Biochemist: Which surface of the target, a Rid family hydrolase from Alphaproteobacteria, does this 69-residue minibinder cover?

The target sequence is MTSQLKAIVPAGMEGAGPAYGFAPGRVAGGFLFVAGQIGMDRNGNLGQTVQEQASMALNNLELVLKEAGCTLADVVVLNTFHVGDCTTVNEWFLPLKKDIFPAPYPAWTSMGITSLAIPGVLIEISAIAEMPNMRAG

The starting binder is MRKPRTKKEEPLLIAYATLLQQRIEDASGGDESKLTPKQRAVAREFRRLVESGELTYEAARELFRAFRQ

The two are predicted to dock like this:
């Protein structure tokens, strides 16, 4: 059977393609590529603190994963982008991340950056997950 | 005896409380009858601690872990 490359679009994220020219997730080659998620709800409201935004971004990541039939355990690459000096971010983000992503843990890259695309956004999280059929097959 | 929140623990409390609140809302959609009995017990305890001002980082983490099971 021929596999098809499809965009993964959870409910509430339908505007990404028409408005901004990206898919929340794309499946290719047995992997799900999740576009960067931020701490914004479906009404366009940002979390008030970087901690709120981080948790909201992780929740949005999970919505894309679930839409594709994946779980957090399927995430093999995790990239996190933190606005400003990120040298103290891991005092709270690292314990949270370790609790969310089970062993053997994703390959994680973390860096501090000058800004993100939308005013007020303090963190963005992208990921690559392995599709369950890839492991079974 | 409660320990006061430290400067280091407040960010963790905010992060875990936000994550748990979103997981509860995603699972219930505003209707607690859609939660399992275990999930509902967790959601009730979470709300009680938030409303009383007694939620700690450790309680939020334990409630989050209990909810995801």
């Amino acid at each position: 059977m021929t596999s098809q490359l499809k965009a993964i679009v959870p409910a509430g994220m339908e505007g990404a393609g028409p408005a901004y020219g990206f898919a929340p997730g794309r499946v290719a080659g047995g992997f799900l590529f999740v576009a960067g998620q931020i701490g914004m709800d479906r009404n366009g409201n940002l979390g008030q603190t970087v901690q709120e935004q981080a948790s909201m971004a992780l929740n949005n990541l999970e919505l894309v994963l679930k839409e594709a039939g994946c779980t957090l355990a399927d995430v093999v690459v995790l990239n996190t982008f933190h606005v400003g000096d990120c040298t103290t971010v891991n005092e709270w983000f690292l314990p949270l991340k370790k609790d969310i992503f089970p062993a053997p843990y994703p390959a994680w890259t973390s860096m501090g950056i000058t800004s993100l695309a939308i005013p007020g956004v303090l963190i963005e999280i992208s990921a690559i997950a392995e599709m369950p059929n890839m492991r079974a097959g | 005896m409660r320990k006061p929140r430290t400067k280091k623990e407040e960010p963790l409390l905010i992060a875990y409380a936000t994550l748990l609140q979103q997981r509860i809302e995603d699972a219930s959609g505003g209707d607690e009858s859609k939660l399992t009995p275990k999930q509902r017990a967790v959601a009730r305890e979470f709300r009680r601690l938030v409303e009383s001002g007694e939620l700690t980082y450790e309680a939020a983490r334990e409630l989050f872990r209990a909810f995801r099971q």

Structural biologist: It covers a helical face. The binder's first helix runs past target Gln51, Ser55 and Asn59 and over the hydrophobic Trp92, Leu96 and Ile100, while its third helix reaches target Asp99. However plausible, the structures and binding effects here are computed, not measured.

Biochemist: What does P11D do?

Structural biologist: It is predicted to be helpful, and this design becomes the running best. Binder Pro11, in the first helix, rests against target Gln51 and Trp92. Aspartate keeps both contacts and adds a hydrogen bond to Gln51, which proline's side chain cannot make. That bond may explain the gain.

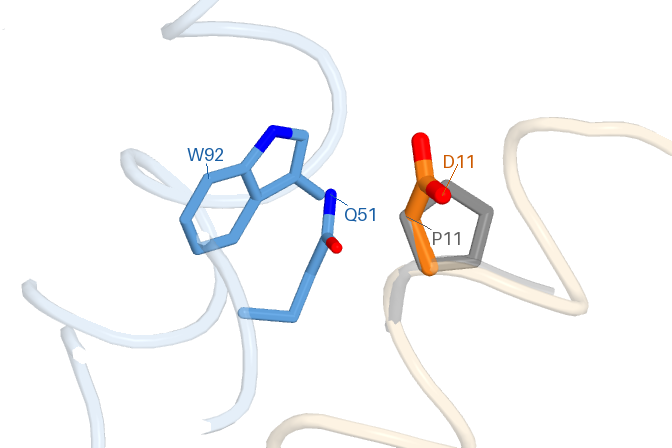
P11D beside target Gln51 and Trp92, with the old side chain gray, the new one orange and target residues blue. These views use one predicted model apiece and draw its polar contacts as dashes; some don't hold up in repeat predictions, and the text doesn't count them.

Biochemist: How about K8R, D11E and R68G together?

Structural biologist: Predicted affinity is about the same, so the running best stays. Binder Arg8 gains a hydrogen bond to the backbone of target Glu91, but the longer Glu11 loses the bond to Gln51, and Gly68 gives up a salt bridge and backbone hydrogen bond with target Asp99. Gains and losses may cancel.

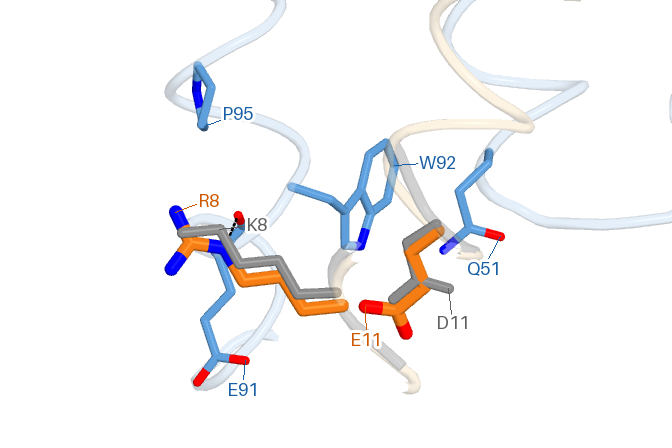
D11E and K8R with target Gln51, Glu91 and Trp92.

Biochemist: And F64Y?

Structural biologist: It is predicted to be harmless, but is not kept. In the third helix, binder Phe64 lies against target Ile100, whereas tyrosine only grazes it. Close packing here seems to matter little.

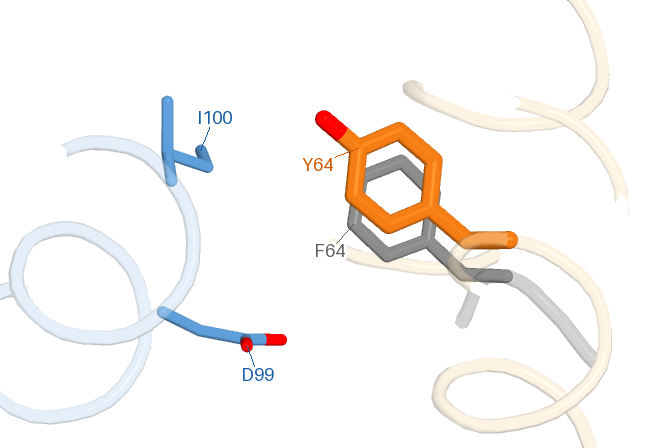
F64Y with target Asp99 and Ile100.

Biochemist: What happens with D26S?

Structural biologist: The calculation is indifferent, and the running best stands. Binder Asp26, in the first helix, hydrogen-bonds to target Asn59, while the shorter serine scarcely reaches Asn59 or Leu63. That bond appears dispensable.

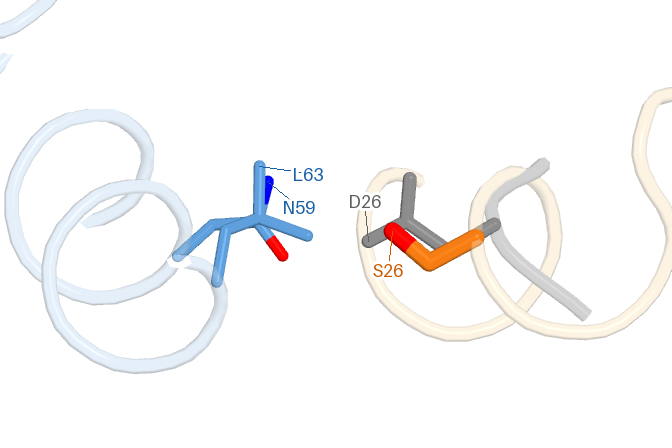
D26S with target Asn59 and Leu63.

Biochemist: What about I14V?

Structural biologist: Predicted affinity hardly moves, so isoleucine stays. Valine is a carbon smaller, yet from the binder's first helix it still touches target Gln51 and Glu52, which probably makes it an adequate replacement.

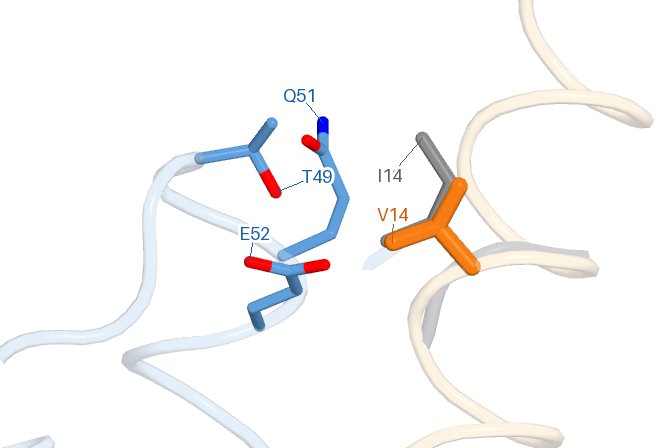
I14V with target Thr49, Gln51 and Glu52.

Biochemist: And I14V combined with Y16I and R65Q?

Structural biologist: That design is strongly disfavored by the calculation and is dropped. Binder Tyr16 lies on target Leu96 and hydrogen-bonds to Asp99, while isoleucine keeps only the Leu96 contact. Binder positions 65 and 68 lose their salt bridges to Asp99, although Gln65 bonds to its backbone and binder Tyr57 also gains a bond to that residue. Since I14V alone is neutral, I suspect the altered contacts around Asp99, but the other two substitutions cannot be separated.

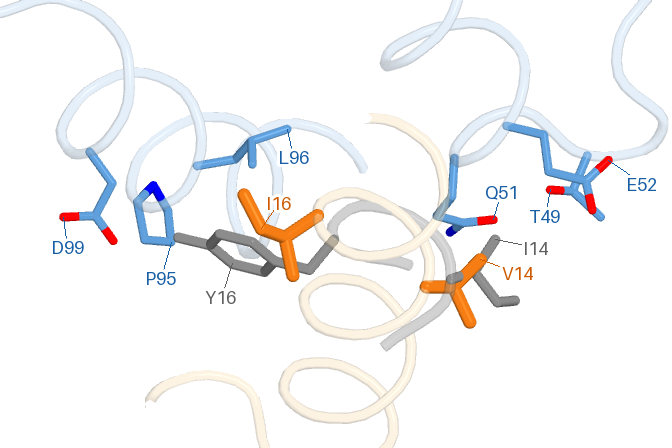
Y16I and I14V with target Gln51, Glu52, Leu96 and Asp99.

Biochemist: What does R65H do?

Structural biologist: It is predicted to be harmless, leaving the running best unchanged. Histidine replaces the salt bridge to target Asp99 with a hydrogen bond. Binder Arg68 also lets go of Asp99, but binder Arg61 forms a new salt bridge to it, perhaps compensating.

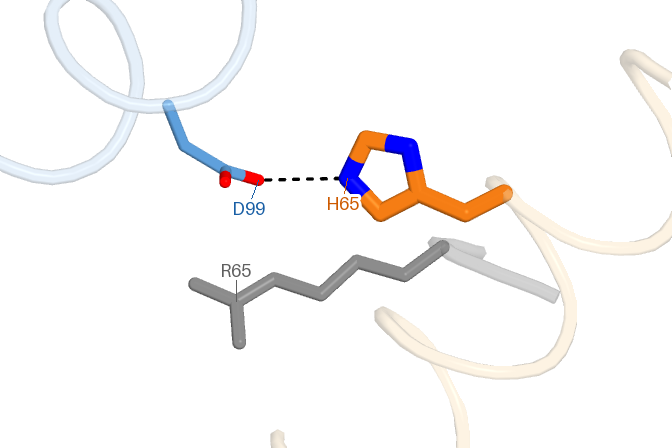
R65H with target Asp99.

Biochemist: How does L19Y fare?

Structural biologist: Predicted affinity is similar, and leucine stays. Binder Leu19 sits against target Ser55, Leu96 and Ile100. Tyrosine trades Leu96 for Leu58 and hydrogen-bonds to target Glu62, while binder Asp26 switches from target Asn59 to Lys66. The site seems to accommodate a larger ring without rewarding it.

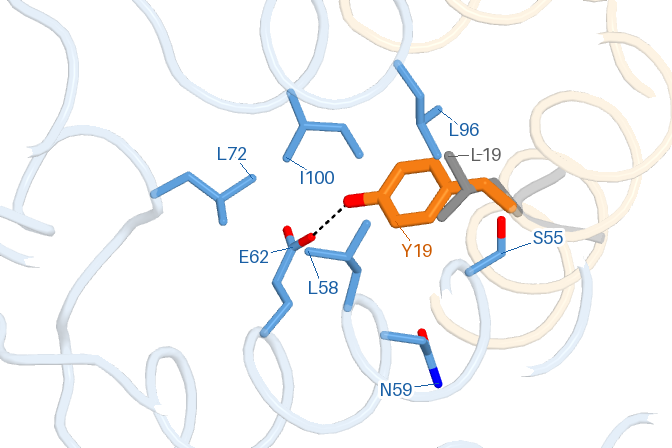
L19Y with target Ser55, Leu58, Glu62, Leu96 and Ile100.

Biochemist: What about Q22V, R23N and F64Y?

Structural biologist: Predicted affinity is higher, and all three join P11D in the running best. Binder Val22 keeps glutamine's contact with target Asn59 but leaves Met56. Binder Asn23 hydrogen-bonds to Asn59, amide to amide, where arginine forms a salt bridge with target Glu62. Binder Arg68 moves from target Asp99 to take over that bridge, and Tyr64 only brushes target Ile100. F64Y alone is neutral, so the rearrangement around Asn59 and Glu62 is the likelier cause, though no single substitution can take the credit.

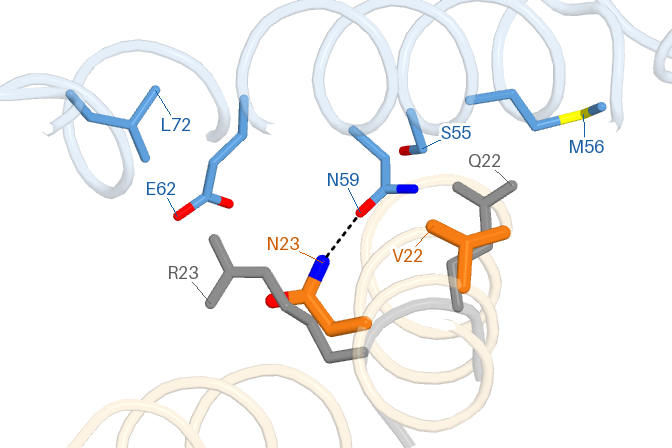
Q22V and R23N with target Met56, Asn59 and Glu62.

Biochemist: And K8R, L12E, I14E and R68K?

Structural biologist: Together they are predicted to be very harmful, and none is kept. Binder Glu12 puts a charge against target Trp92 and loses leucine's contact with Pro95. Binder Glu14 gains a hydrogen bond to target Thr49 but sits near the similarly negative Glu52. Binder Lys68 keeps the bridge to target Glu62 but approaches the positive Lys66. Repulsion and poorer hydrophobic packing plausibly outweigh the gains, including binder Arg8's bond to the target Glu91 backbone.

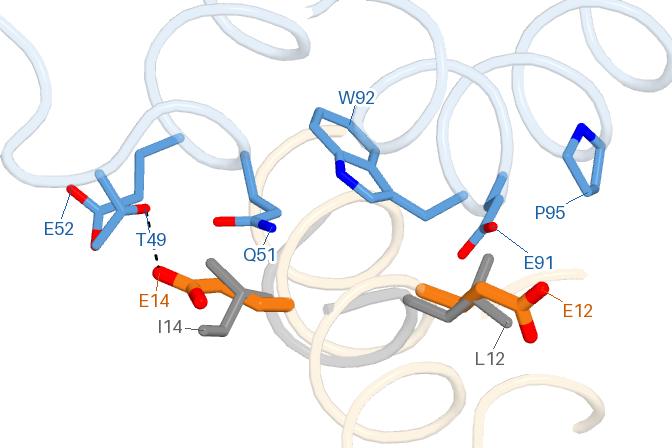
I14E and L12E with target Thr49, Glu52, Trp92 and Pro95.

Biochemist: What does Y64V do?

Structural biologist: The calculation has no real preference, so tyrosine remains. Valine loses the faint contact with target Ile100, and binder Tyr16 gains a hydrogen bond to the backbone of target Leu96. The interface apparently needs no ring at position 64.

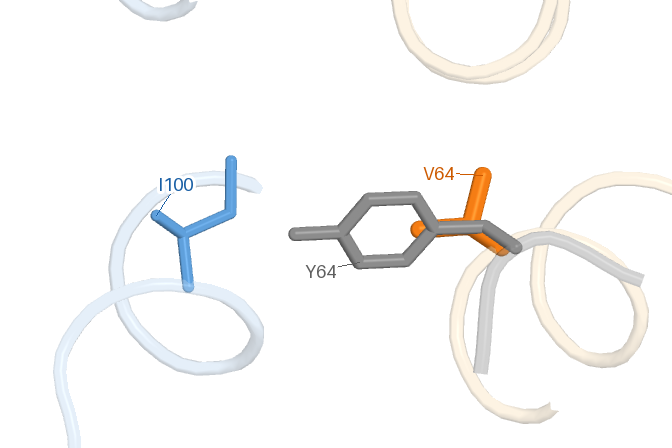
Y64V with target Ile100.

Biochemist: How about T18L, N23R and D26Q?

Structural biologist: Predicted affinity is far lower, and the design is set aside. In the running best, binder Thr18 nestles against target Glu52 and Ser55, binder Asn23 and Asp26 bond to target Asn59, and Asp26 also meets target Arg42 and Leu63. The new residues cannot be placed reliably, so their contacts offer no explanation. Leucine might crowd threonine's site, but that is a guess.

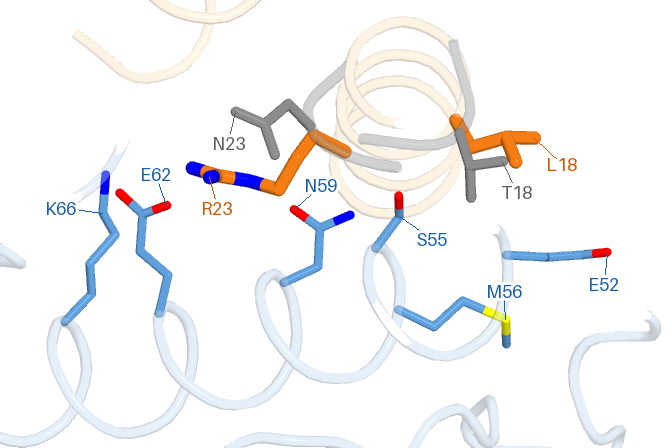
T18L and N23R with target Glu52, Ser55, Asn59 and Glu62.

Biochemist: And R2K, D26S, A27T and R65H?

Structural biologist: This set is favored by the calculation and enters the running best. Binder Ser26 keeps the hydrogen bond to target Asn59 but leaves Arg42 and Leu63. Binder His65 hydrogen-bonds to target Asp99 in place of a salt bridge, while binder Arg61 and Tyr64 settle against Asp99 and Ile100, respectively. Binder Leu12, Tyr16 and Leu19 lose some packing, and positions 2 and 27 have no lasting target contact before or after. D26S and R65H are each neutral on an earlier background, and the contacts do not clearly explain the gain.

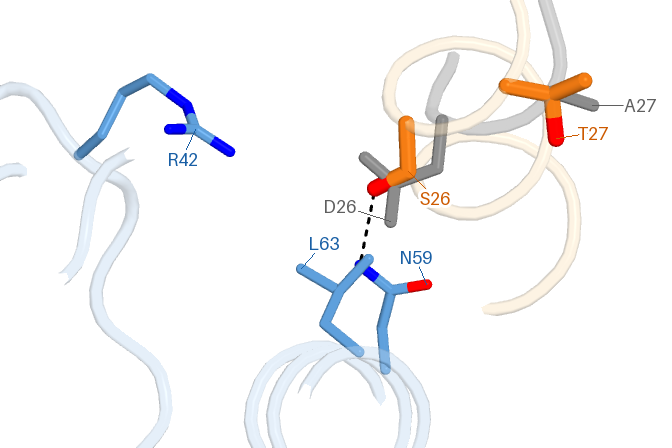
D26S and A27T with target Arg42, Asn59 and Leu63.

Biochemist: What happens with E32D?

Structural biologist: It is predicted to be harmless and is not carried forward. This binder loop position keeps its charge, and neither side chain engages the target.

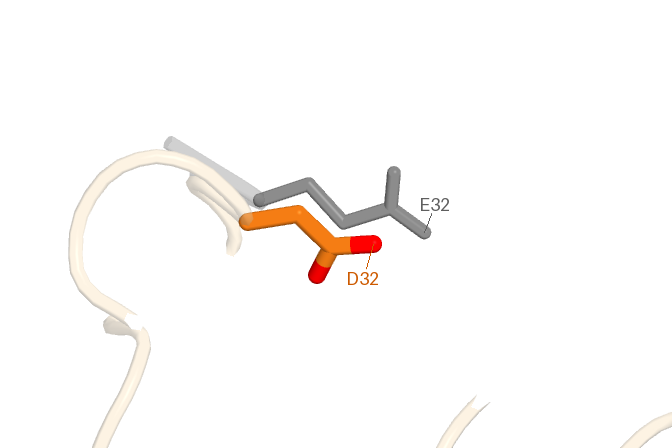
E32D, with no target residue near enough to draw.

Biochemist: What about R5K, N23Q, E58Q and E62A?

Structural biologist: Predicted affinity is essentially unchanged, and the running best holds. Binder Gln23 hydrogen-bonds to target Glu62 instead of Asn59, possibly an even trade. The binder's loop position 5 and third-helix positions 58 and 62 stay out of the interface.

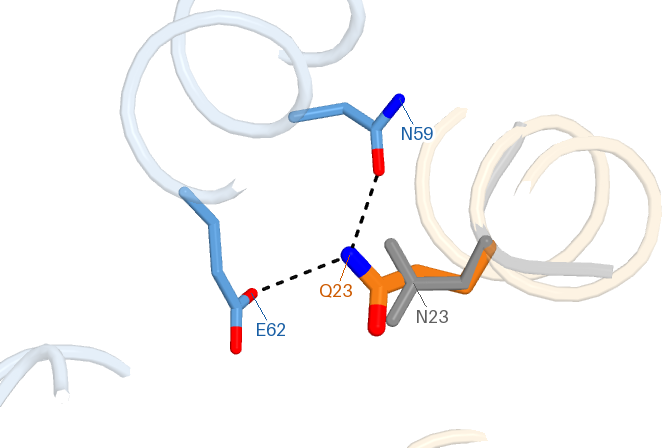
N23Q with target Asn59 and Glu62.

Biochemist: And L20V?

Structural biologist: It is neither favored nor disfavored, so leucine stays. Although position 20 is in the binder's first helix, neither side chain makes persistent contact with the target.

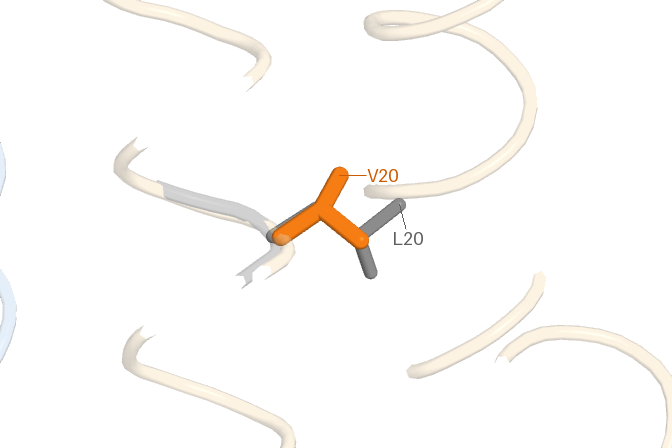
L20V, with no target residue near enough to draw.

Biochemist: Which design is best overall?

Structural biologist: The one carrying R2K, P11D, Q22V, R23N, D26S, A27T, F64Y and R65H, whose predicted affinity is far higher than the starting binder's.

Its sequence is MKKPRTKKEEDLLIAYATLLQVNIESTSGGDESKLTPKQRAVAREFRRLVESGELTYEAARELYHAFRQ

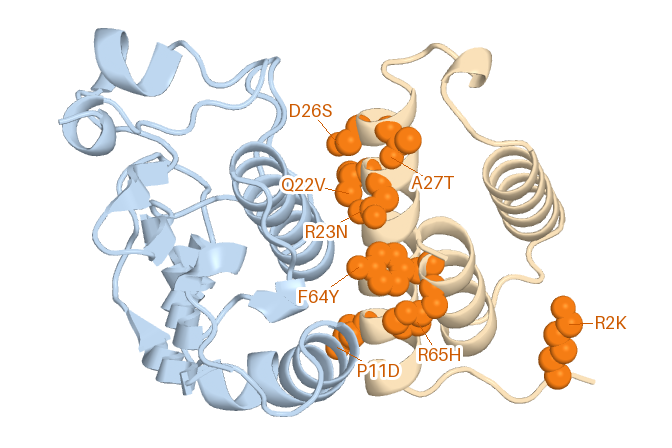
The final complex, with the target pale blue, the binder pale orange and side chains that differ from the start as orange spheres.

Biochemist: So what does this target want from a binder?

Structural biologist: The predictions favor a first helix with a largely hydrophobic middle and polar contacts on either side. Binder Leu12, Ala15 and Tyr16 cover target Trp92 and Leu96, while Thr18 and Leu19 lie against target Ser55. On one side, binder Ile14 touches target Gln51 and Asp11 hydrogen-bonds to it, P11D being the only substitution favored on its own. On the other, the compact Val22, Asn23 and Ser26 surround target Asn59.

They also favor hydrogen-bond donors and positive charges facing the target's acids: binder Tyr16, Arg61 and His65 for Asp99, and Arg68 for Glu62. Binder position 64 is permissive, 14 accepts valine and 19 accepts tyrosine.

The warnings come from combined substitutions, so individual blame is uncertain. The predictions disfavor glutamates at binder positions 12 and 14, facing target Trp92 and Glu52, replacing Tyr16 while also removing the charge at 65, and enlarging positions 18, 23 and 26 together.